The target was an anti-sigma factor antagonist from Rubrobacteraceae, possibly a single domain of the protein. Its site comprised a helical stretch running from nonpolar to charged side chains, and a neighbouring helix and loop leading into a short strand.

Target sequence: MDLHTAPKFQGAVERAAENESVGAVVVDLEEVAFMDSTALSSLMRSKDTLDQRGISLRLAAPSRAVERIFSVTGFQDYFDIFPSREAAIPA

Starting nanobody: QVQLVESGGGLVQAGGSLRLSCAASGSISSRVFWGWYRQAPGKQRELVAAIGSGGFIIYADSVKGRFTISRDNAKNTVYLQMNSLKPGDTAVYYCNLFQRLGSVKSRYWGQGTQVTVSS

All structures and outcomes here came from prediction, not measurement, and real binding may differ. Numbering is sequential along each chain, not by an antibody scheme. Every mutation was made in the binder and compared with the parent, the best design up to that step.

At the start, the binder's CDR2 covered the target's Leu40, Met44, Thr73 and Phe75. CDR1 and CDR3 flanked the target's Tyr78 and formed salt bridges with its Asp51, Asp77 and Asp80, while the framework rested against its Arg45 and Asp48.

The first step combined G52N, F56L and I58M in CDR2, and predicted binding was about unchanged. Asn52 added a hydrogen bond to the backbone of the target's Thr73, while Leu56 lost the phenylalanine's reach to the target's Ser37 and Leu40. Met58 kept the isoleucine's contacts. Gain and loss may have cancelled, and the starting design stayed the parent.

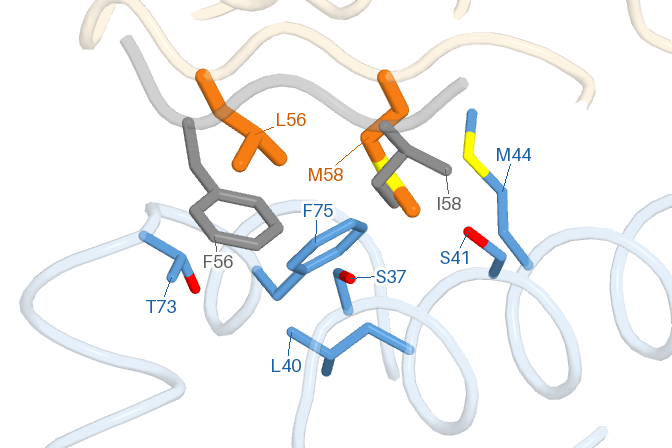
I58M and F56L near the target's Leu40, Met44, Thr73 and Phe75, with old side chains gray, new ones orange and target residues blue. Each close-up shows one of several predicted models, with close polar atoms joined by dashes; the text counts only contacts that most of the models share.

R31M, S53M and R100E came out far behind in the prediction and were dropped. The variant could not be placed reliably on the target. In the parent, Ser53 had no steady partner, but Arg31 and Arg100 paired with the target's Asp77 and Asp80. Removing both positive charges and bringing a carboxylate toward this acidic patch was a likely cause.

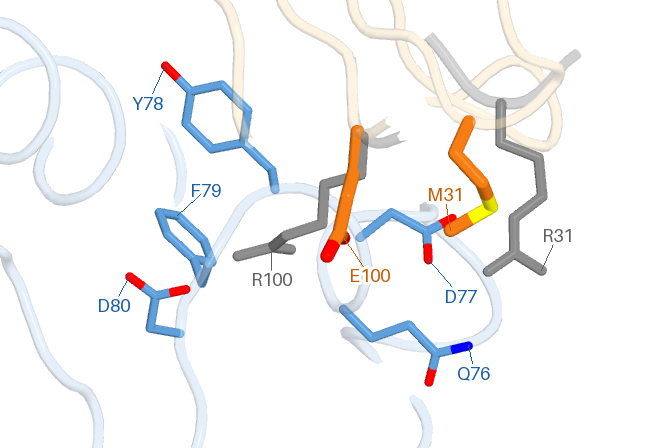
R100E and R31M near the target's Asp77 and Asp80, with the variant superimposed on the parent's pose.

G54R, made alone in CDR2, was predicted to strengthen binding. The glycine had only grazed the target's Thr73. The arginine lay along the target's Thr73 and Gly74 and hydrogen-bonded to the backbone of its Ser71. Carbonyls exposed near a helix end suit a long, positively charged donor, which may explain the gain. This variant became the parent.

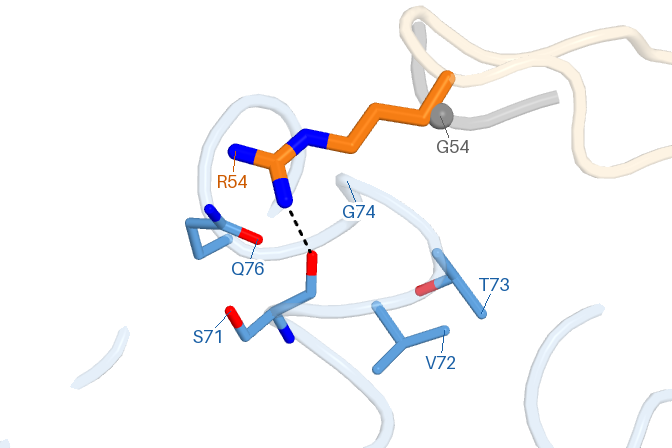
G54R beside the target's Ser71, Thr73 and Gly74.

The next step paired F33T in CDR1 with F98Y in CDR3, and was predicted to improve binding. Phe33 had touched the target's Gly74, Phe75, Asp77 and Tyr78, of which Thr33 kept only Tyr78. Tyr98, like the phenylalanine, sat against the target's Lys47 and Tyr78. The binder's Ser53 gained hydrogen bonds to the target's Asp77 and Gly74 backbone, and the binder's Arg45 formed a salt bridge with the target's Asp48. Removing the ring at 33 may have let these polar groups meet. Both mutations were carried forward.

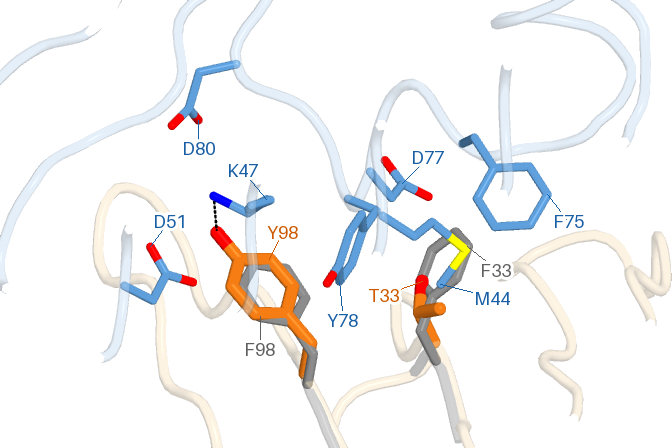
F98Y and F33T near the target's Lys47, Phe75, Asp77 and Tyr78.

With G52A and F56A, the nanobody was predicted to bind more tightly. Ala52 settled against the target's Gly74 and Phe75, where glycine had made only glancing contact. Ala56 gave up the target's Phe75 but stayed on its Thr73, and the binder's Arg54 gained a backbone-to-backbone hydrogen bond with that threonine. Together the two alanines seemed to seat CDR2 more snugly, and both entered the parent.

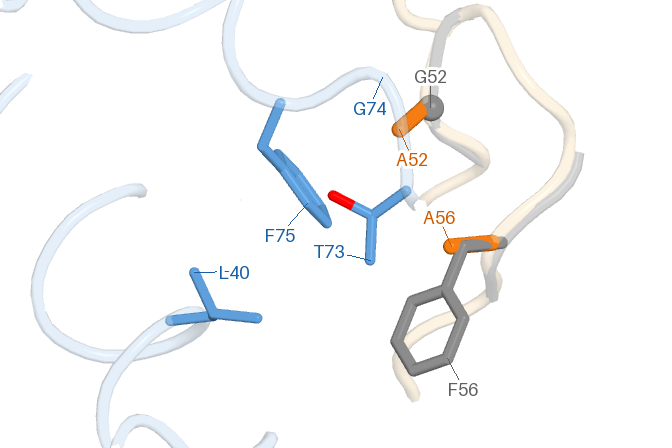
F56A and G52A near the target's Thr73, Gly74 and Phe75.

V104S and S106A made no appreciable difference in the prediction. Neither CDR3 position held a steady contact with the target before or after, and the parent was retained.

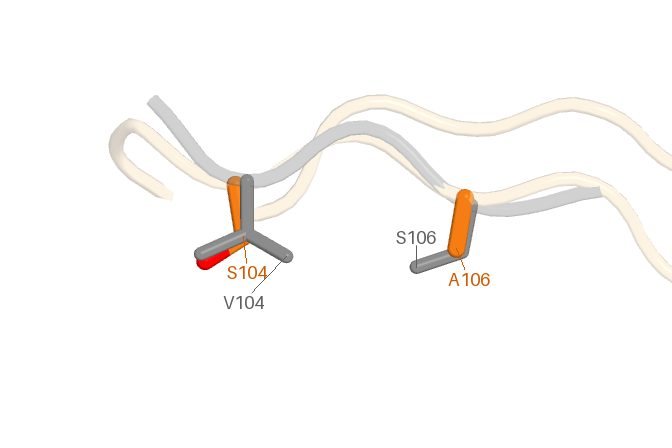
V104S and S106A, with no target residue near enough to be drawn.

V32N, I58V and K105Y together were predicted to weaken binding. Position 32 remained off the interface, and Val58 lost the isoleucine's contact with the target's Leu40. Tyr105 merely brushed the target's Asp77, whereas the lysine had formed a salt bridge with its Asp80. The binder's Arg100 also lost a hydrogen bond to the backbone of that Asp77. Lost charge pairing was a plausible cause, though not isolated, and none of these mutations was kept.

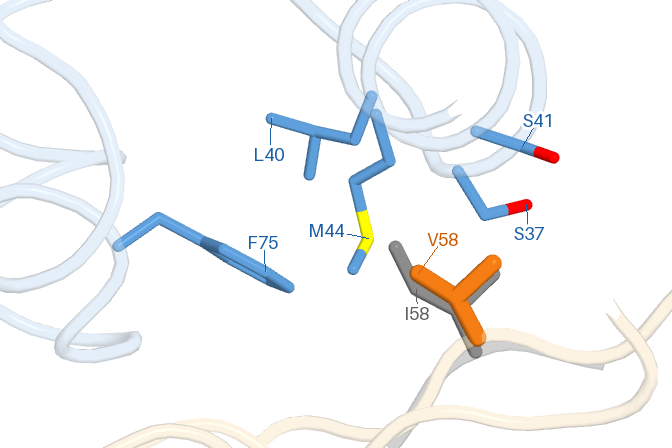
I58V near the target's Leu40, Ser41 and Phe75.

A52P, S53P and G55E were predicted to destabilize the complex severely, leaving no trustworthy binding geometry, and were discarded. In the parent, Ala52 and Ser53 had fitted against the target's Gly74, Phe75 and Asp77, while Gly55 skimmed its Thr73. Consecutive prolines would remove the serine hydroxyl and restrict the backbone, and replacing the glycine could further strain the CDR2 turn.

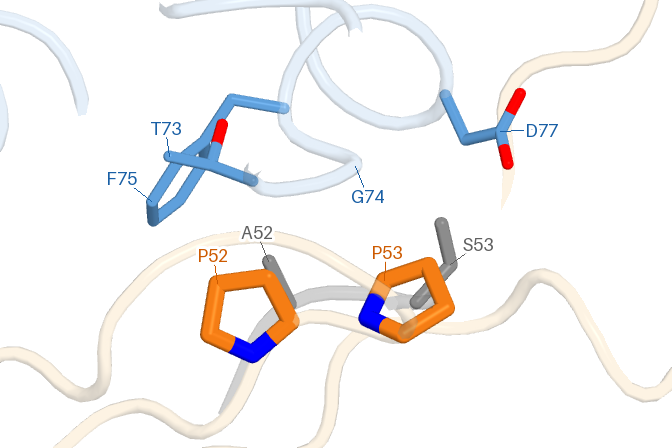
A52P and S53P near the target's Gly74, Phe75 and Asp77, with the variant superimposed on the parent's pose.

A52G and Y98F, both returns to starting residues, came out behind in the prediction. Gly52 lost the alanine's close fit, and the binder's Arg54 lost its backbone hydrogen bond with the target's Thr73. Phe98 still met the target's Lys47 and Tyr78, but lacked the hydrogen bond that Tyr98 made to that lysine in the parent. The methyl, the hydroxyl or both appeared useful, and the parent kept them.

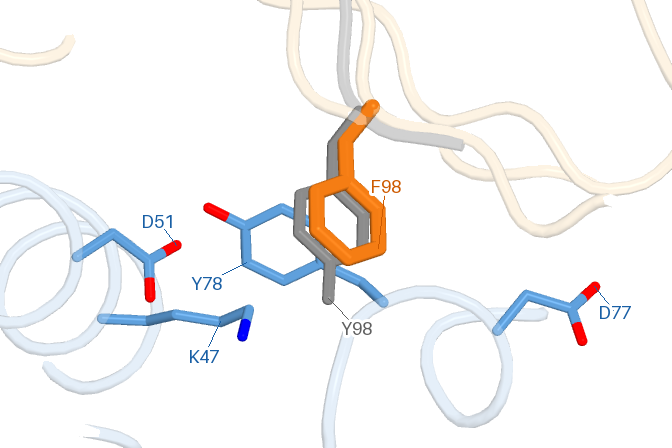
Y98F beside the target's Lys47 and Tyr78.

The pair R31F and I58N was predicted to impair binding and was set aside. Phe31 still leaned on the target's Asp77 but could not form the arginine's salt bridge. Asn58 traded nonpolar contact with the target's Leu40 and Phe75 for a hydrogen bond to its Ser41. Each mutation arguably matched its surroundings less well, one by losing charge and the other by adding polarity.

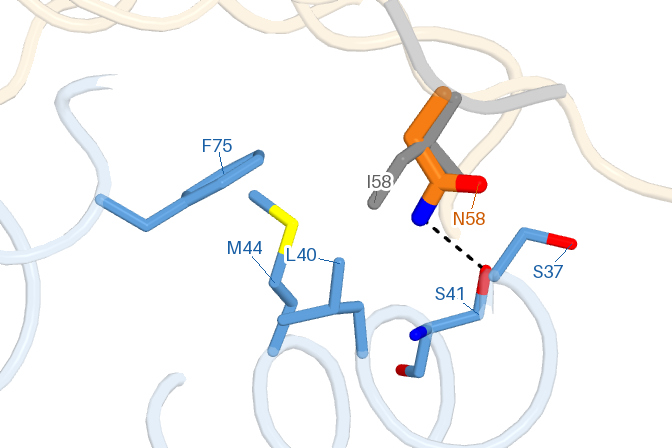
I58N near the target's Leu40, Ser41 and Phe75.

After S53N and R100P, the nanobody was predicted to bind more weakly, so the parent stood. Asn53 preserved the hydrogen bond to the target's Asp77 but not the one to its Gly74 backbone. Pro100 lost the arginine's salt bridge with the target's Asp80 and its hydrogen bonds to the target's backbone at Asp77 and Phe79. Proline has neither charge nor a donor, so it probably contributed to the decline.

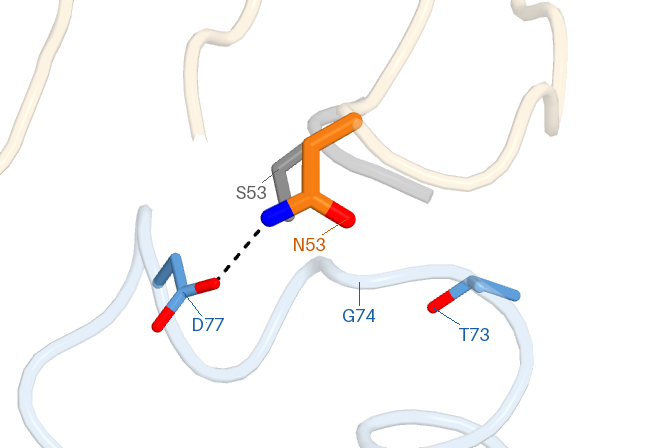
S53N beside the target's Gly74 and Asp77.

I58V, Y59A and R107N came out ahead in the prediction. Val58 exchanged the target's Leu40 for its Ser37 while staying on its Ser41 and Phe75. Ala59 just reached that Ser41, where the tyrosine had no steady contact. Asn107 gave up the arginine's salt bridge with the target's Asp51 and hydrogen bond to its Tyr78, but also removed a positive charge close to its Lys47. Relief of that repulsion may have helped, although the contacts did not clearly explain the gain. All three were carried forward, including the valine that had earlier been part of a losing combination.

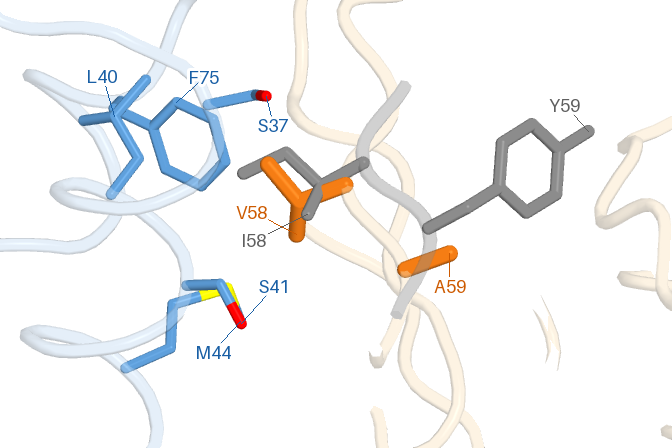
I58V and Y59A near the target's Ser37, Leu40, Ser41 and Phe75.

A56Q with Y98L left predicted binding about level, and neither was adopted. Gln56 extended the alanine's contact from the target's Thr73 to its Phe75. Leu98 lost the target's Lys47 but remained against its Tyr78, which gained a hydrogen bond from the binder's Tyr37. In this combination, a ring at 98 appeared dispensable.

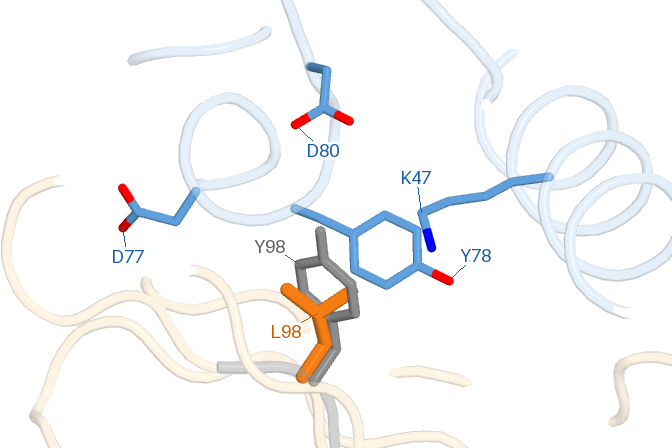
Y98L near the target's Lys47 and Tyr78.

The single mutation A52L was predicted to destabilize the complex. Leucine retained contact with the target's Phe75 but lost the alanine's contact with its Gly74. The branched side chain was probably too bulky to nestle against that loop, and Ala52 stayed.

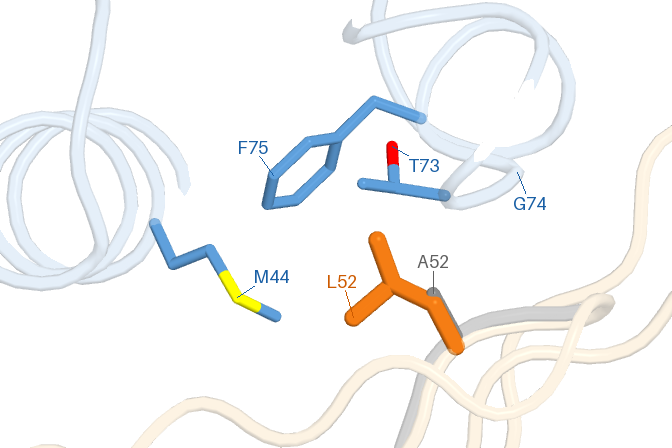
A52L beside the target's Gly74 and Phe75.

A52F, R54W and Y98F were predicted to weaken binding greatly and were rejected. Phe52 left the target's Gly74 and reached its Met44, Phe75, Tyr78 and Phe79. Trp54 kept the backbone hydrogen bond with the target's Thr73 but lost the arginine's bond to its Ser71, and Phe98 lost touch with its Lys47. The binder's Val58 also came away from the target's Phe75, suggesting that the larger rings had displaced CDR2 despite their new contacts.

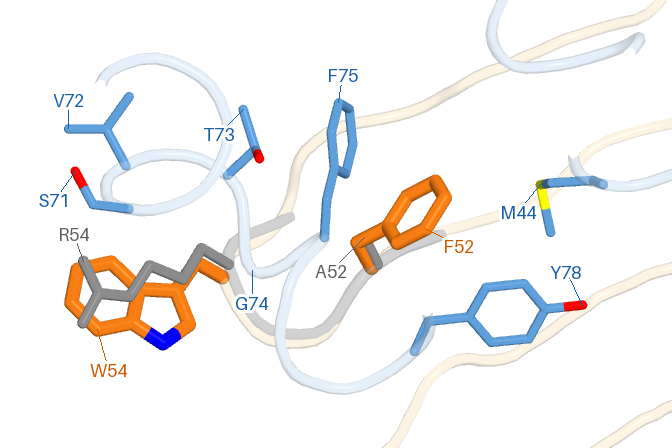
R54W and A52F near the target's Met44, Ser71, Thr73, Gly74 and Phe75.

G55L with R100E fell far behind in the prediction, and the parent was unchanged. Leu55 made fuller contact than glycine, lying on the target's Thr73 and Phe75. Glu100, however, held no steady contact, forfeiting the arginine's links to the target's Phe79 backbone and Asp80. The binder's Ser53 lost its hydrogen bonds too. Both variants containing R100E had suffered heavily, consistent with repulsion from the acidic patch, though it was never tested alone.

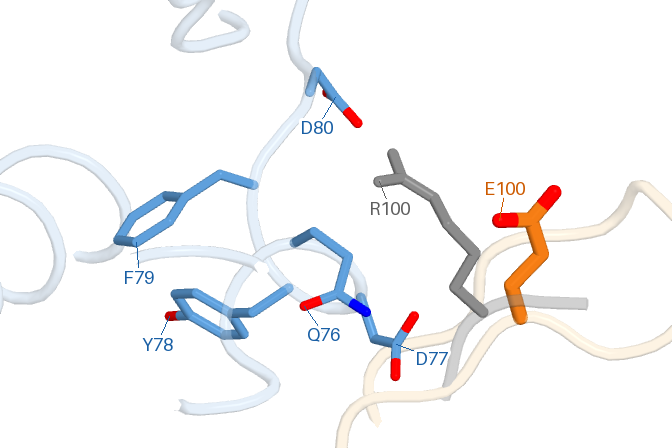
R100E near the target's Asp77, Phe79 and Asp80.

A50G was roughly neutral in the prediction and was not kept. Removing this CDR2 methyl left only faint contact with the target's Met44, while the binder's Val58 shifted from the target's Ser37 to its Leu40. The methyl seemed to matter little.

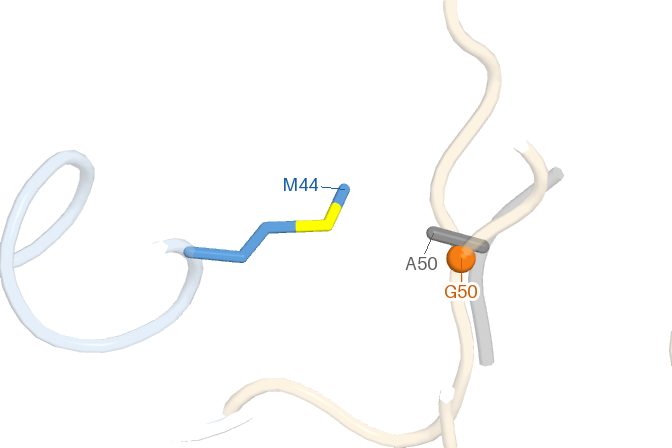
A50G beside the target's Met44.

A56T likewise left predicted binding essentially where it was. Threonine rested on the target's Thr73 as alanine had, and its hydroxyl found no partner there. The binder's Ala52 lost contact with the target's Gly74, here without evident cost. The parent was retained.

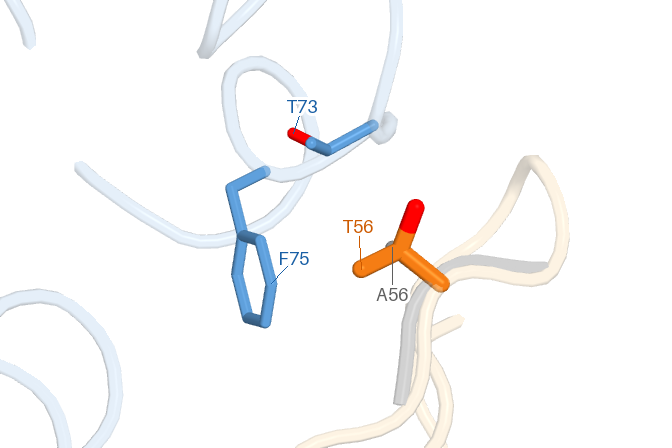
A56T near the target's Thr73 and Phe75.

The best design overall carried F33T, G52A, G54R, F56A, I58V, Y59A, F98Y and R107N. It came out far ahead of the start in the prediction, with a confidently modelled interface.

Final nanobody: QVQLVESGGGLVQAGGSLRLSCAASGSISSRVTWGWYRQAPGKQRELVAAIASRGAIVAADSVKGRFTISRDNAKNTVYLQMNSLKPGDTAVYYCNLYQRLGSVKSNYWGQGTQVTVSS

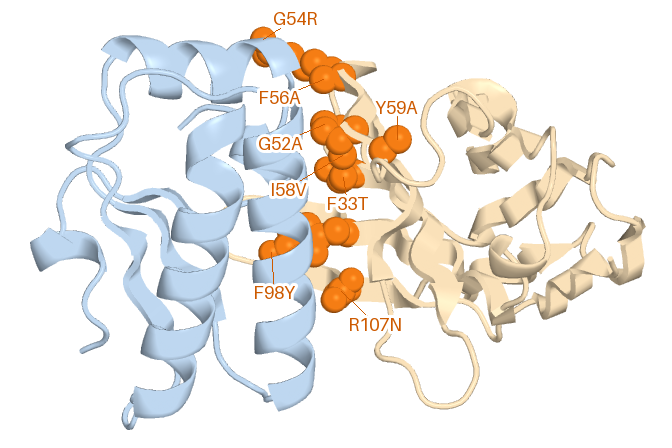
The whole final complex, with the target pale blue, the binder pale orange and side chains that differ from the start as orange spheres.

The predictions favored a CDR2 fitted closely to the target from Ser71 to Phe75. That meant alanine at binder position 52, serine at 53 to hydrogen-bond with the target's Gly74 and Asp77, and arginine at 54 to engage the target's backbone. A nonpolar residue at 58 suited the target's Phe75, while 56 tolerated varied side chains. Thr33 and Tyr98, favored as a pair, flanked the target's Tyr78, and the framework's Arg45 paired with the target's Asp48. The acidic patch at the target's Asp77 and Asp80 was best met by positive charges at binder positions 31, 100 and 105, whereas the charge at 107, near the target's Lys47, was expendable.

The clearest thing to avoid was bulk at 52. On the evidence of combined mutations, the predictions also disfavored prolines in the CDR2 turn, an acid at 100, and removal of the basic residues facing the target's Asp77 and Asp80.